# Designing a minibinder against YjbR

The target is the YjbR protein of an unclassified Methylobacterium.

Target sequence: MGVDIARVKALIATLEAVTSAPHFHRTAFRTPRKTFATLDEVGHDINLMFDPDLRDFFCEQVPAAFSPVPGGWGRMGATRCDLAIVDEATLMSALTAAHRLAAPKPRARRGGA

Starting binder: MKTLEELAAELERFGKADPHASRDAQILLEKAFATSGEEQQRHVKVFLVFLGILKDAARKQREARRAQ

Co-folded model of the target and the binder:
Amino acid sequence: MGVDIARVKALIATLEAVTSAPHFHRTAFRTPRKTFATLDEVGHDINLMFDPDLRDFFCEQVPAAFSPVPGGWGRMGATRCDLAIVDEATLMSALTAAHRLAAPKPRARRGGA
Amino acid sequence: MKTLEELAAELERFGKADPHASRDAQILLEKAFATSGEEQQRHVKVFLVFLGILKDAARKQREARRAQ
């Protein structure tokens, strides 16, 4: 039941090309393109930079753990995940999805001939 | 753009690579078949995120087998 902070960081560490930096009271995790998650160790939650469609999917599937971030960020898709409630498999799926949305897009090969 | 039938075939092909991602992809594909228009397109968009995860996992498993 729930995922502790050390385990959350371990799950994030399995994702490719991730860097981190402080962001106010949170730790921001980034791909080379953009931030995909911000972790609040004290509040025991993690914000995931989803789009509105992925936000809606997780909020519908696991409403006890996922809710839109308040305000304009939530309208854009940012989703708060309660780390005291979410199970590890669901968290890993959510992290992987957010990471994939943030990853650099594959370049088309037509111009590279 | 692939048809829903083509997407279903890809899920069947890659679905064993990651059981959790496969479950999420299946849910979204069923929603896509049950809807139309913009709602269907939204489900397909999310499905493609999970399908991408499955394809990446399958590729890594093939690469690991070749190294044996």
């Amino acid at each position: 039941m729930g995922v502790d902070i050390a385990r959350v960081k371990a799950l994030i560490a399995t994702l490719e090309a991730v860097t981190s930096a402080p962001h106010f009271h949170r730790t921001a995790f980034r791909t080379p393109r953009k931030t995909f998650a911000t972790l609040d160790e004290v509040g025991h939650d993690i914000n995931l930079m989803f789009d509105p469609d992925l936000r809606d999917f997780f909020c519908e599937q696991v409403p006890a753990a996922f809710s839109p971030v308040p305000g304009g960020w939530g309208r854009m898709g940012a989703t708060r995940c309660d780390l005291a409630i979410v199970d590890e498999a669901t968290l890993m799926s959510a992290l992987t999805a957010a990471h994939r949305l943030a990853a650099p897009k594959p370049r088309a090969r037509r111009g590279g001939a | 753009m692939k048809t829903l039938e083509e997407l279903a075939a890809e899920l069947e092909r890659f679905g064993k690579a990651d059981p959790h991602a496969s479950r999420d992809a299946q849910i979204l594909l069923e929603k896509a078949f049950a809807t139309s228009g913009e709602e269907q397109q939204r489900h397909v968009k999310v499905f493609l995120v999970f399908l991408g995860i499955l394809k990446d996992a399958a590729r890594k498993q093939r690469e690991a087998r070749r190294a044996q």

All structures and outcomes here are computed predictions; no binding has been measured.

## Lys31Glu and Lys45Arg

Is predicted binding preserved, improved or reduced by the binder swaps Lys31Glu and Lys45Arg? Reduced, compared with the reference, the best design so far (here the starting binder). Lys31, in helix 2, loses its salt bridge to target Glu60, which a glutamate would tend to repel. In helix 3, Lys45 pairs with target Asp51 and Asp53, whereas arginine keeps only Asp53. Either loss could be responsible.

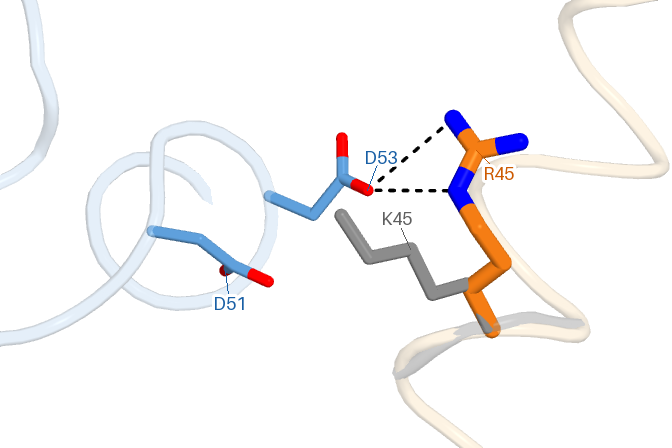
Lys45Arg near Asp51 and Asp53, with the old side chain gray, the new one orange and target residues blue. Here and below, any dashes link polar atoms that lie close in one sampled model; the text goes by what most predictions agree on, which may be fewer bonds.

## Asp56Thr

Does Asp56Thr reduce the binder's predicted affinity? No, it seems to increase, and this mutant becomes the reference. Asp56, in helix 3, forms a salt bridge with target Arg100, which threonine only brushes. The contacts do not explain the gain, but they suggest this charge pair is dispensable.

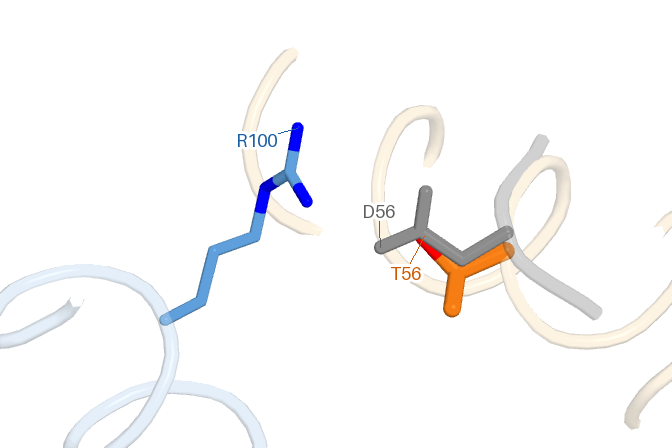
Asp56Thr near target Arg100.

## Lys45Thr

Is the Lys45Thr mutant predicted to bind worse than the reference? Yes, much worse. Short, neutral threonine gives up the salt bridges to target Asp51 and Asp53 and only grazes the latter. Extra packing elsewhere does not compensate, so this acidic patch probably needs a long, positive partner.

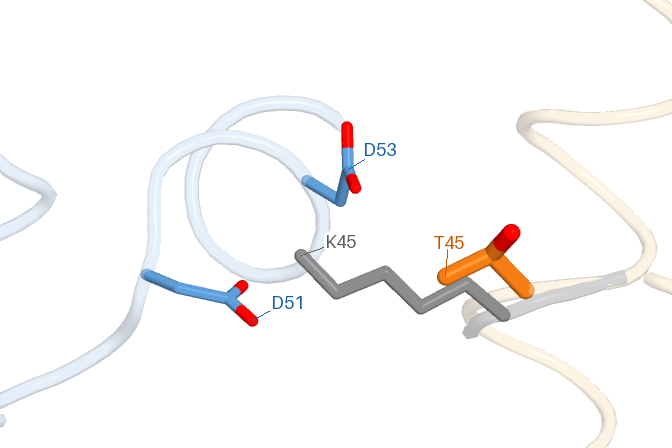
Lys45Thr beside target Asp51 and Asp53.

## Asp24Thr and Gly52Ser

Should we expect Asp24Thr with Gly52Ser to bind less or more avidly than the reference? Far less avidly. In helix 2, Thr24 keeps the aspartate's contact with target Phe57 and hydrogen bond to Ser93. In helix 3, Ser52 hydrogen-bonds to target Arg100, which glycine hardly reaches. However, binder Arg42, Val49 and Phe50 lose packing against Asp53, Ala97 and Phe57 respectively, while other contacts form. The helices may be shifting, though neither swap can be singled out.

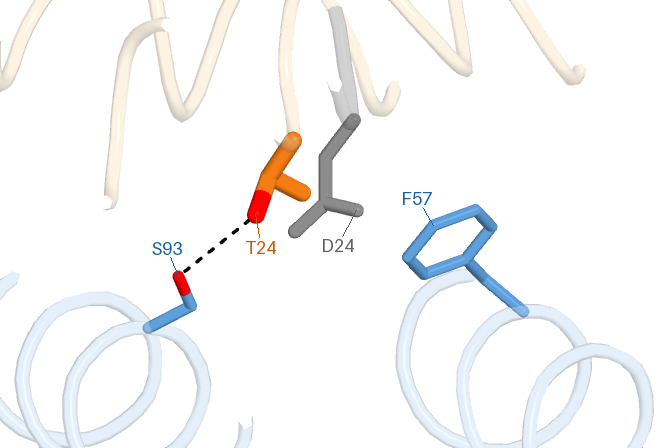
Asp24Thr near target Phe57 and Ser93.

## Phe50Trp

Does Phe50Trp preserve, improve or reduce modelled binding? It reduces it sharply. Phe50, in helix 3, sits against a hydrophobic patch formed by target Leu54, Phe57 and Phe58. Tryptophan reaches Ser93 and Ala97 but leaves Leu54, and binder Val46 loses Phe57. The larger ring probably disturbs a close fit.

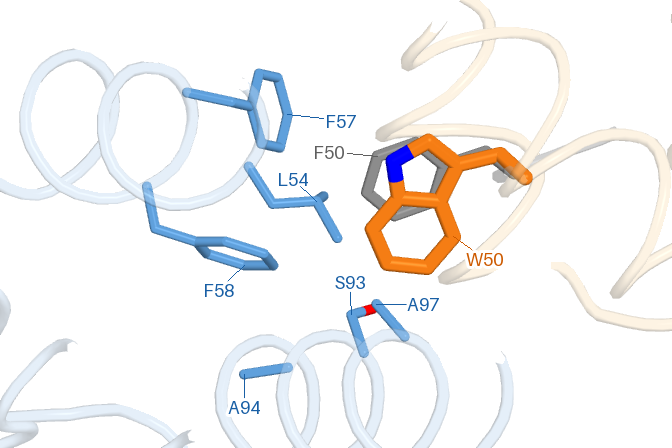
Phe50Trp among target Leu54, Phe57, Phe58, Ser93 and Ala97.

## Phe50Leu

Does Phe50Leu lower the predicted affinity? Yes, it seems to fall steeply. Leucine retains only target Phe57, apparently too small to span the patch. Binder Asp24 also loses its hydrogen bond to Ser93, and binder Lys60 its salt bridge to target Glu16.

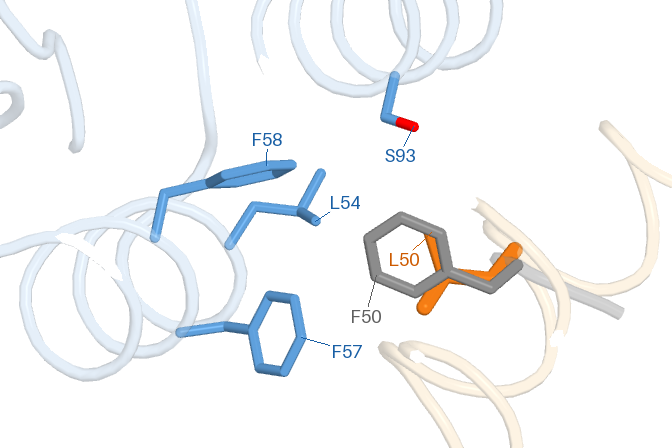
Phe50Leu near target Leu54, Phe57 and Phe58.

## Arg42Leu and Ile53Thr

Is the mutant with Arg42Leu and Ile53Thr a worse binder in the prediction? Yes, far worse. In the reference's helix 3, Arg42 lies against target Asp53, and Ile53 against target Thr96 and Ala97. The swaps remove a positive charge beside an acid and make a hydrophobic contact more polar. Either might matter, but the mutant has no reliable placement to inspect.

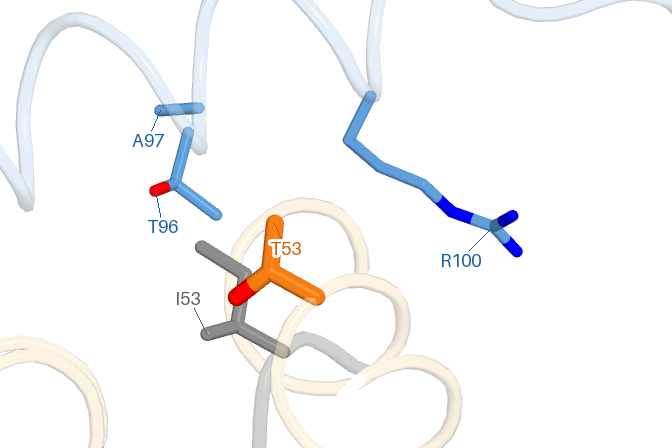
Ile53Thr near target Thr96, Ala97 and Arg100.

## Val49Gln

Would you expect Val49Gln to bind less or more avidly? Much less avidly, by prediction. Val49, in helix 3, rests on target Ala97; with glutamine, the binder's position becomes uncertain. A polar amide plausibly suits this nonpolar spot poorly.

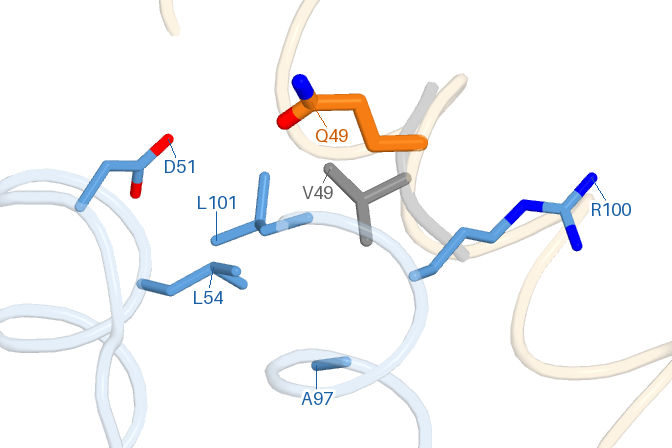
Val49Gln near target Leu54, Ala97 and Leu101.

## Arg42His

Is computed binding preserved, improved or reduced following Arg42His? Greatly reduced. Histidine still lies against target Asp53 and even adds a hydrogen bond, so the contacts alone do not explain the drop. Histidine is mostly uncharged, however, and arginine's positive charge may be what this acidic surface favors.

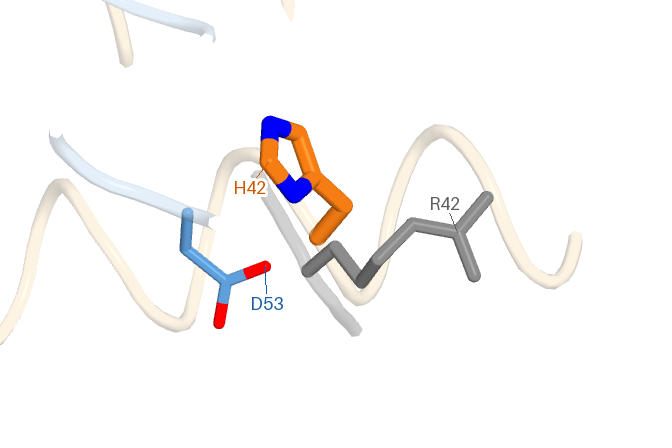
Arg42His beside target Asp53.

## Ala21Val and Arg66Gln

Do Ala21Val and Arg66Gln reduce the modelled affinity? No, it seems to rise, and both swaps enter the reference. In helix 2, Val21 just reaches target Ser93, where alanine has no lasting contact. Position 66, late in helix 3, makes no consistent target contact with either side chain. These small differences neither explain the gain nor show which swap supplies it.

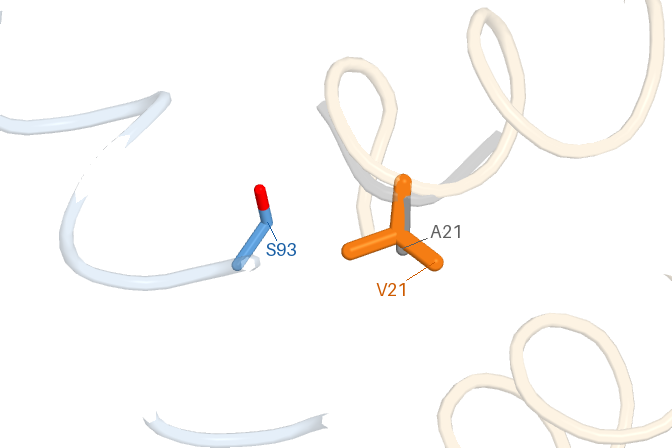
Ala21Val near target Ser93.

## Phe50Tyr

Is the Phe50Tyr mutant predicted to be worse at binding? Yes, by a wide margin. Tyrosine hydrogen-bonds to target Ser93, including its backbone, and contacts Phe58 and Ala97, but abandons Leu54 and Phe57. Accommodating the hydroxyl seems to pull the ring off the hydrophobic patch. A new hydrogen bond from binder Thr56 to target Arg100 does not rescue it.

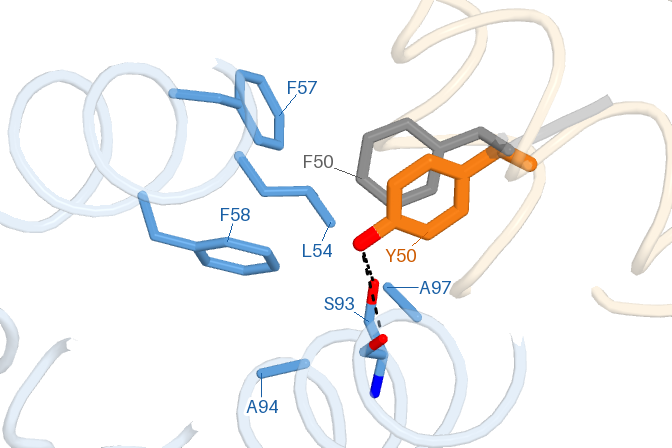
Phe50Tyr among target Leu54, Phe57, Phe58, Ser93 and Ala97.

## Leu28Phe

Does the prediction have Leu28Phe binding less or more avidly? Far less avidly. Leu28, in helix 2, nestles against target Phe57, while the mutant yields no trustworthy arrangement. The bulky, rigid ring may not fit the space leucine occupies.

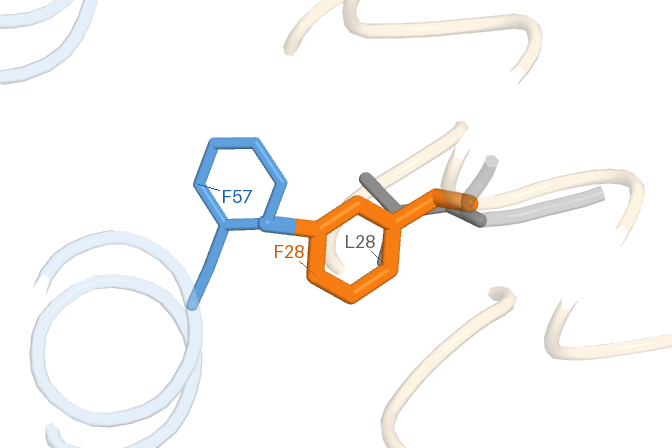
Leu28Phe beside target Phe57.

## Val21Gly and Ile53Val

Do Val21Gly and Ile53Val preserve, improve or reduce predicted binding? They reduce it greatly. Gly21, like valine, only skims target Ser93, and binder Val53 keeps Thr96 but trades Ala97 for Arg100. Glycine could loosen helix 2, or the shorter valine could fill its site less well; the pair leaves this open.

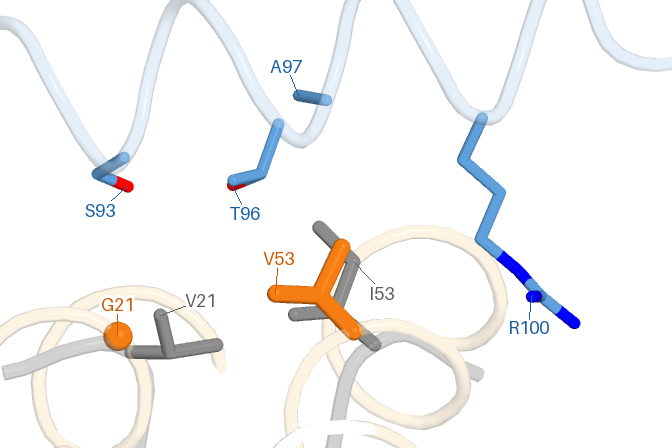
Ile53Val and Val21Gly near target Ser93, Thr96, Ala97 and Arg100.

## Phe50Ala

Does Phe50Ala reduce the computed affinity? Yes, it seems to drop sharply, and the binder cannot be placed with confidence. Removing the ring presumably leaves a gap over target Leu54, Phe57 and Phe58.

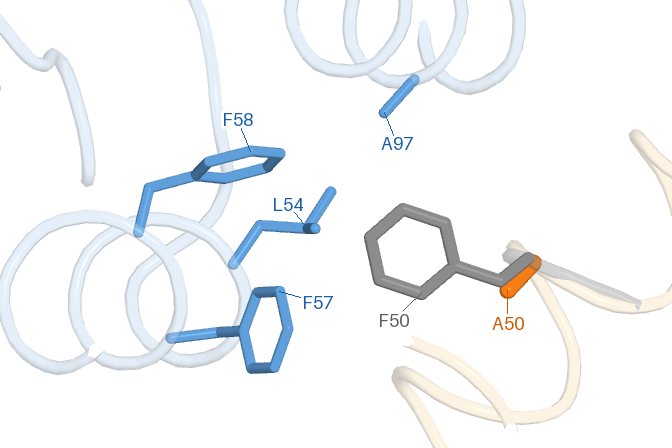
Phe50Ala, laid onto the earlier design's pose, near target Leu54, Phe57 and Phe58.

## Ile27Met and Phe50Val

Is the mutant carrying Ile27Met and Phe50Val predicted to bind worse? Yes, much worse, with no dependable binding geometry. In the reference, Ile27 of helix 2 contacts target Gln61. Losing the Phe50 ring is the likelier cause, given the other swaps there, but methionine's effect is not isolated.

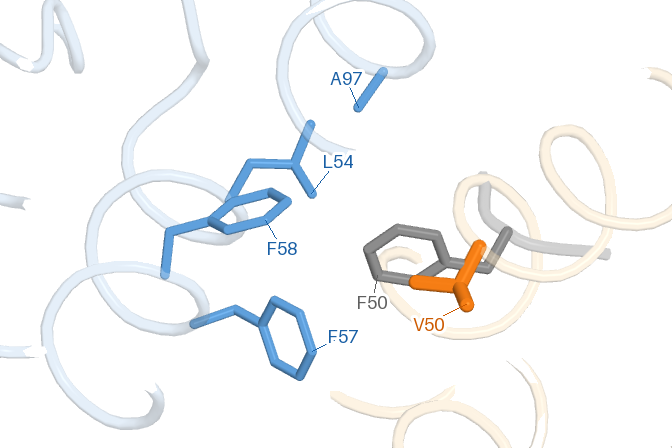
Phe50Val near target Leu54, Phe57 and Phe58.

## His20Thr and Lys31Gln

Should we expect His20Thr with Lys31Gln to bind less or more avidly? Far less avidly. His20, in helix 2, covers target Ala89 and Thr90, while the smaller threonine keeps only Ala89. Neutral Gln31 forfeits the salt bridge to target Glu60 and merely brushes Gln61. Both losses could contribute.

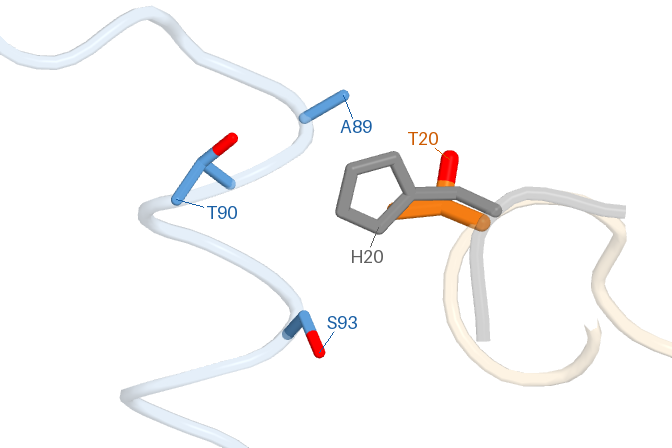
His20Thr near target Ala89, Thr90 and Ser93.

## Val49Ile and Ile53Leu

Is modelled binding preserved, improved or reduced after Val49Ile and Ile53Leu? Reduced. Both positions keep their partners, with binder Ile49 adding target Leu101 and binder Leu53 adding target Arg100. The contacts give no clear reason for the decline: touching more of the target need not mean fitting it better.

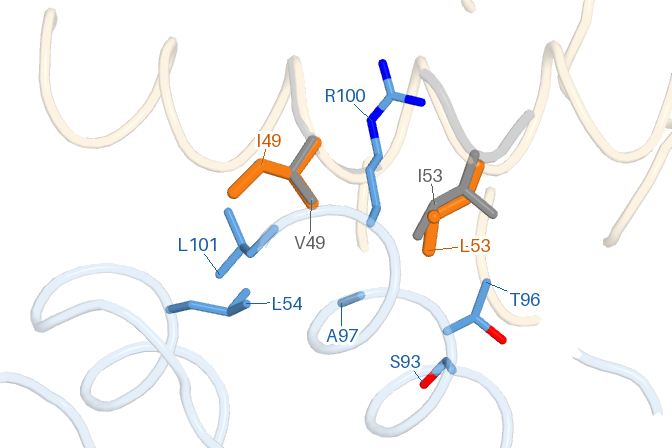
Ile53Leu and Val49Ile near target Thr96, Ala97, Arg100 and Leu101.

## Asp24Leu

Does Asp24Leu reduce the predicted affinity? No, it seems to increase, making this mutant the reference. Both side chains lie against target Phe57, and by now the aspartate shows no hydrogen bond to Ser93. Leucine probably offers the aromatic ring a better hydrophobic partner and avoids the cost of partly burying a charge.

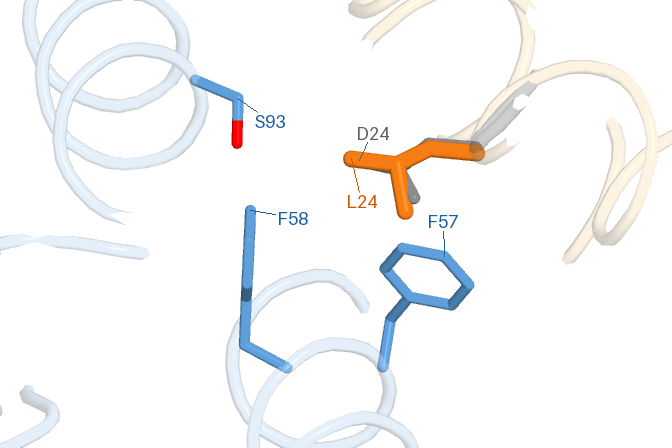
Asp24Leu near target Phe57, Phe58 and Ser93.

## Phe50Leu alongside Leu24

Is Phe50Leu predicted to bind worse than this updated reference? Yes, worse, though by a smaller margin than before. Leucine loses target Leu54 and Phe58 and only grazes Phe57, again suggesting an underfilled patch. Binder His20 gains a hydrogen bond to target Thr90, but binder Lys60 loses its salt bridge to Glu16.

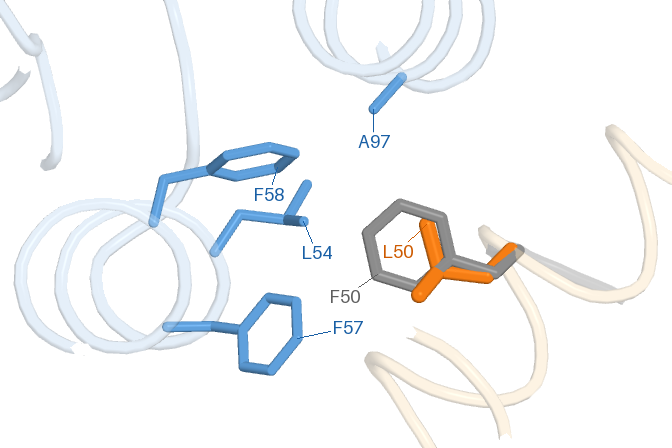
Phe50Leu near target Leu54, Phe57, Phe58 and Ala97.

## The resulting design

The best design carries Ala21Val, Asp24Leu, Asp56Thr and Arg66Gln. It is predicted to bind far better than the starting binder, with a confidently modelled interface.

Final sequence: MKTLEELAAELERFGKADPHVSRLAQILLEKAFATSGEEQQRHVKVFLVFLGILKTAARKQREARQAQ

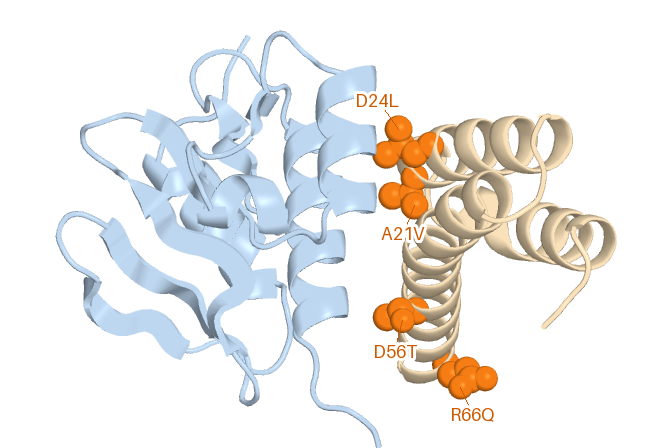
The final complex, with the target pale blue, the binder pale orange and side chains that differ from the start as orange spheres.

## What YjbR wants from a binder

The predictions favor a closely fitted hydrophobic center. Binder Phe50 covers target Leu54, Phe57 and Phe58, and every smaller, larger or more polar replacement tried fares worse. Binder Leu24, Leu28 and Val46 also gather around Phe57, while Val49 and Ile53 cover target Ala97. Medium-sized aliphatic side chains seem to suit these positions; avoid aspartate at 24, phenylalanine at 28 and glutamine at 49.

Around that center, the predictions favor positive charge facing the target's acids, most clearly binder Lys45 at Asp51 and Asp53, and Arg42 at Asp53. Binder Lys31 at target Glu60, His20 at Ala89 and Thr90, and Ile27 at Gln61 look worth keeping, though none is changed alone. Binder Lys60, paired with target Glu16, remains untested.

Opposite target Arg100, neutral threonine at binder position 56 is favored over a salt-bridging aspartate. Avoid trading the central hydrophobic fit for extra hydrogen bonds, which do not make up the loss in these predictions.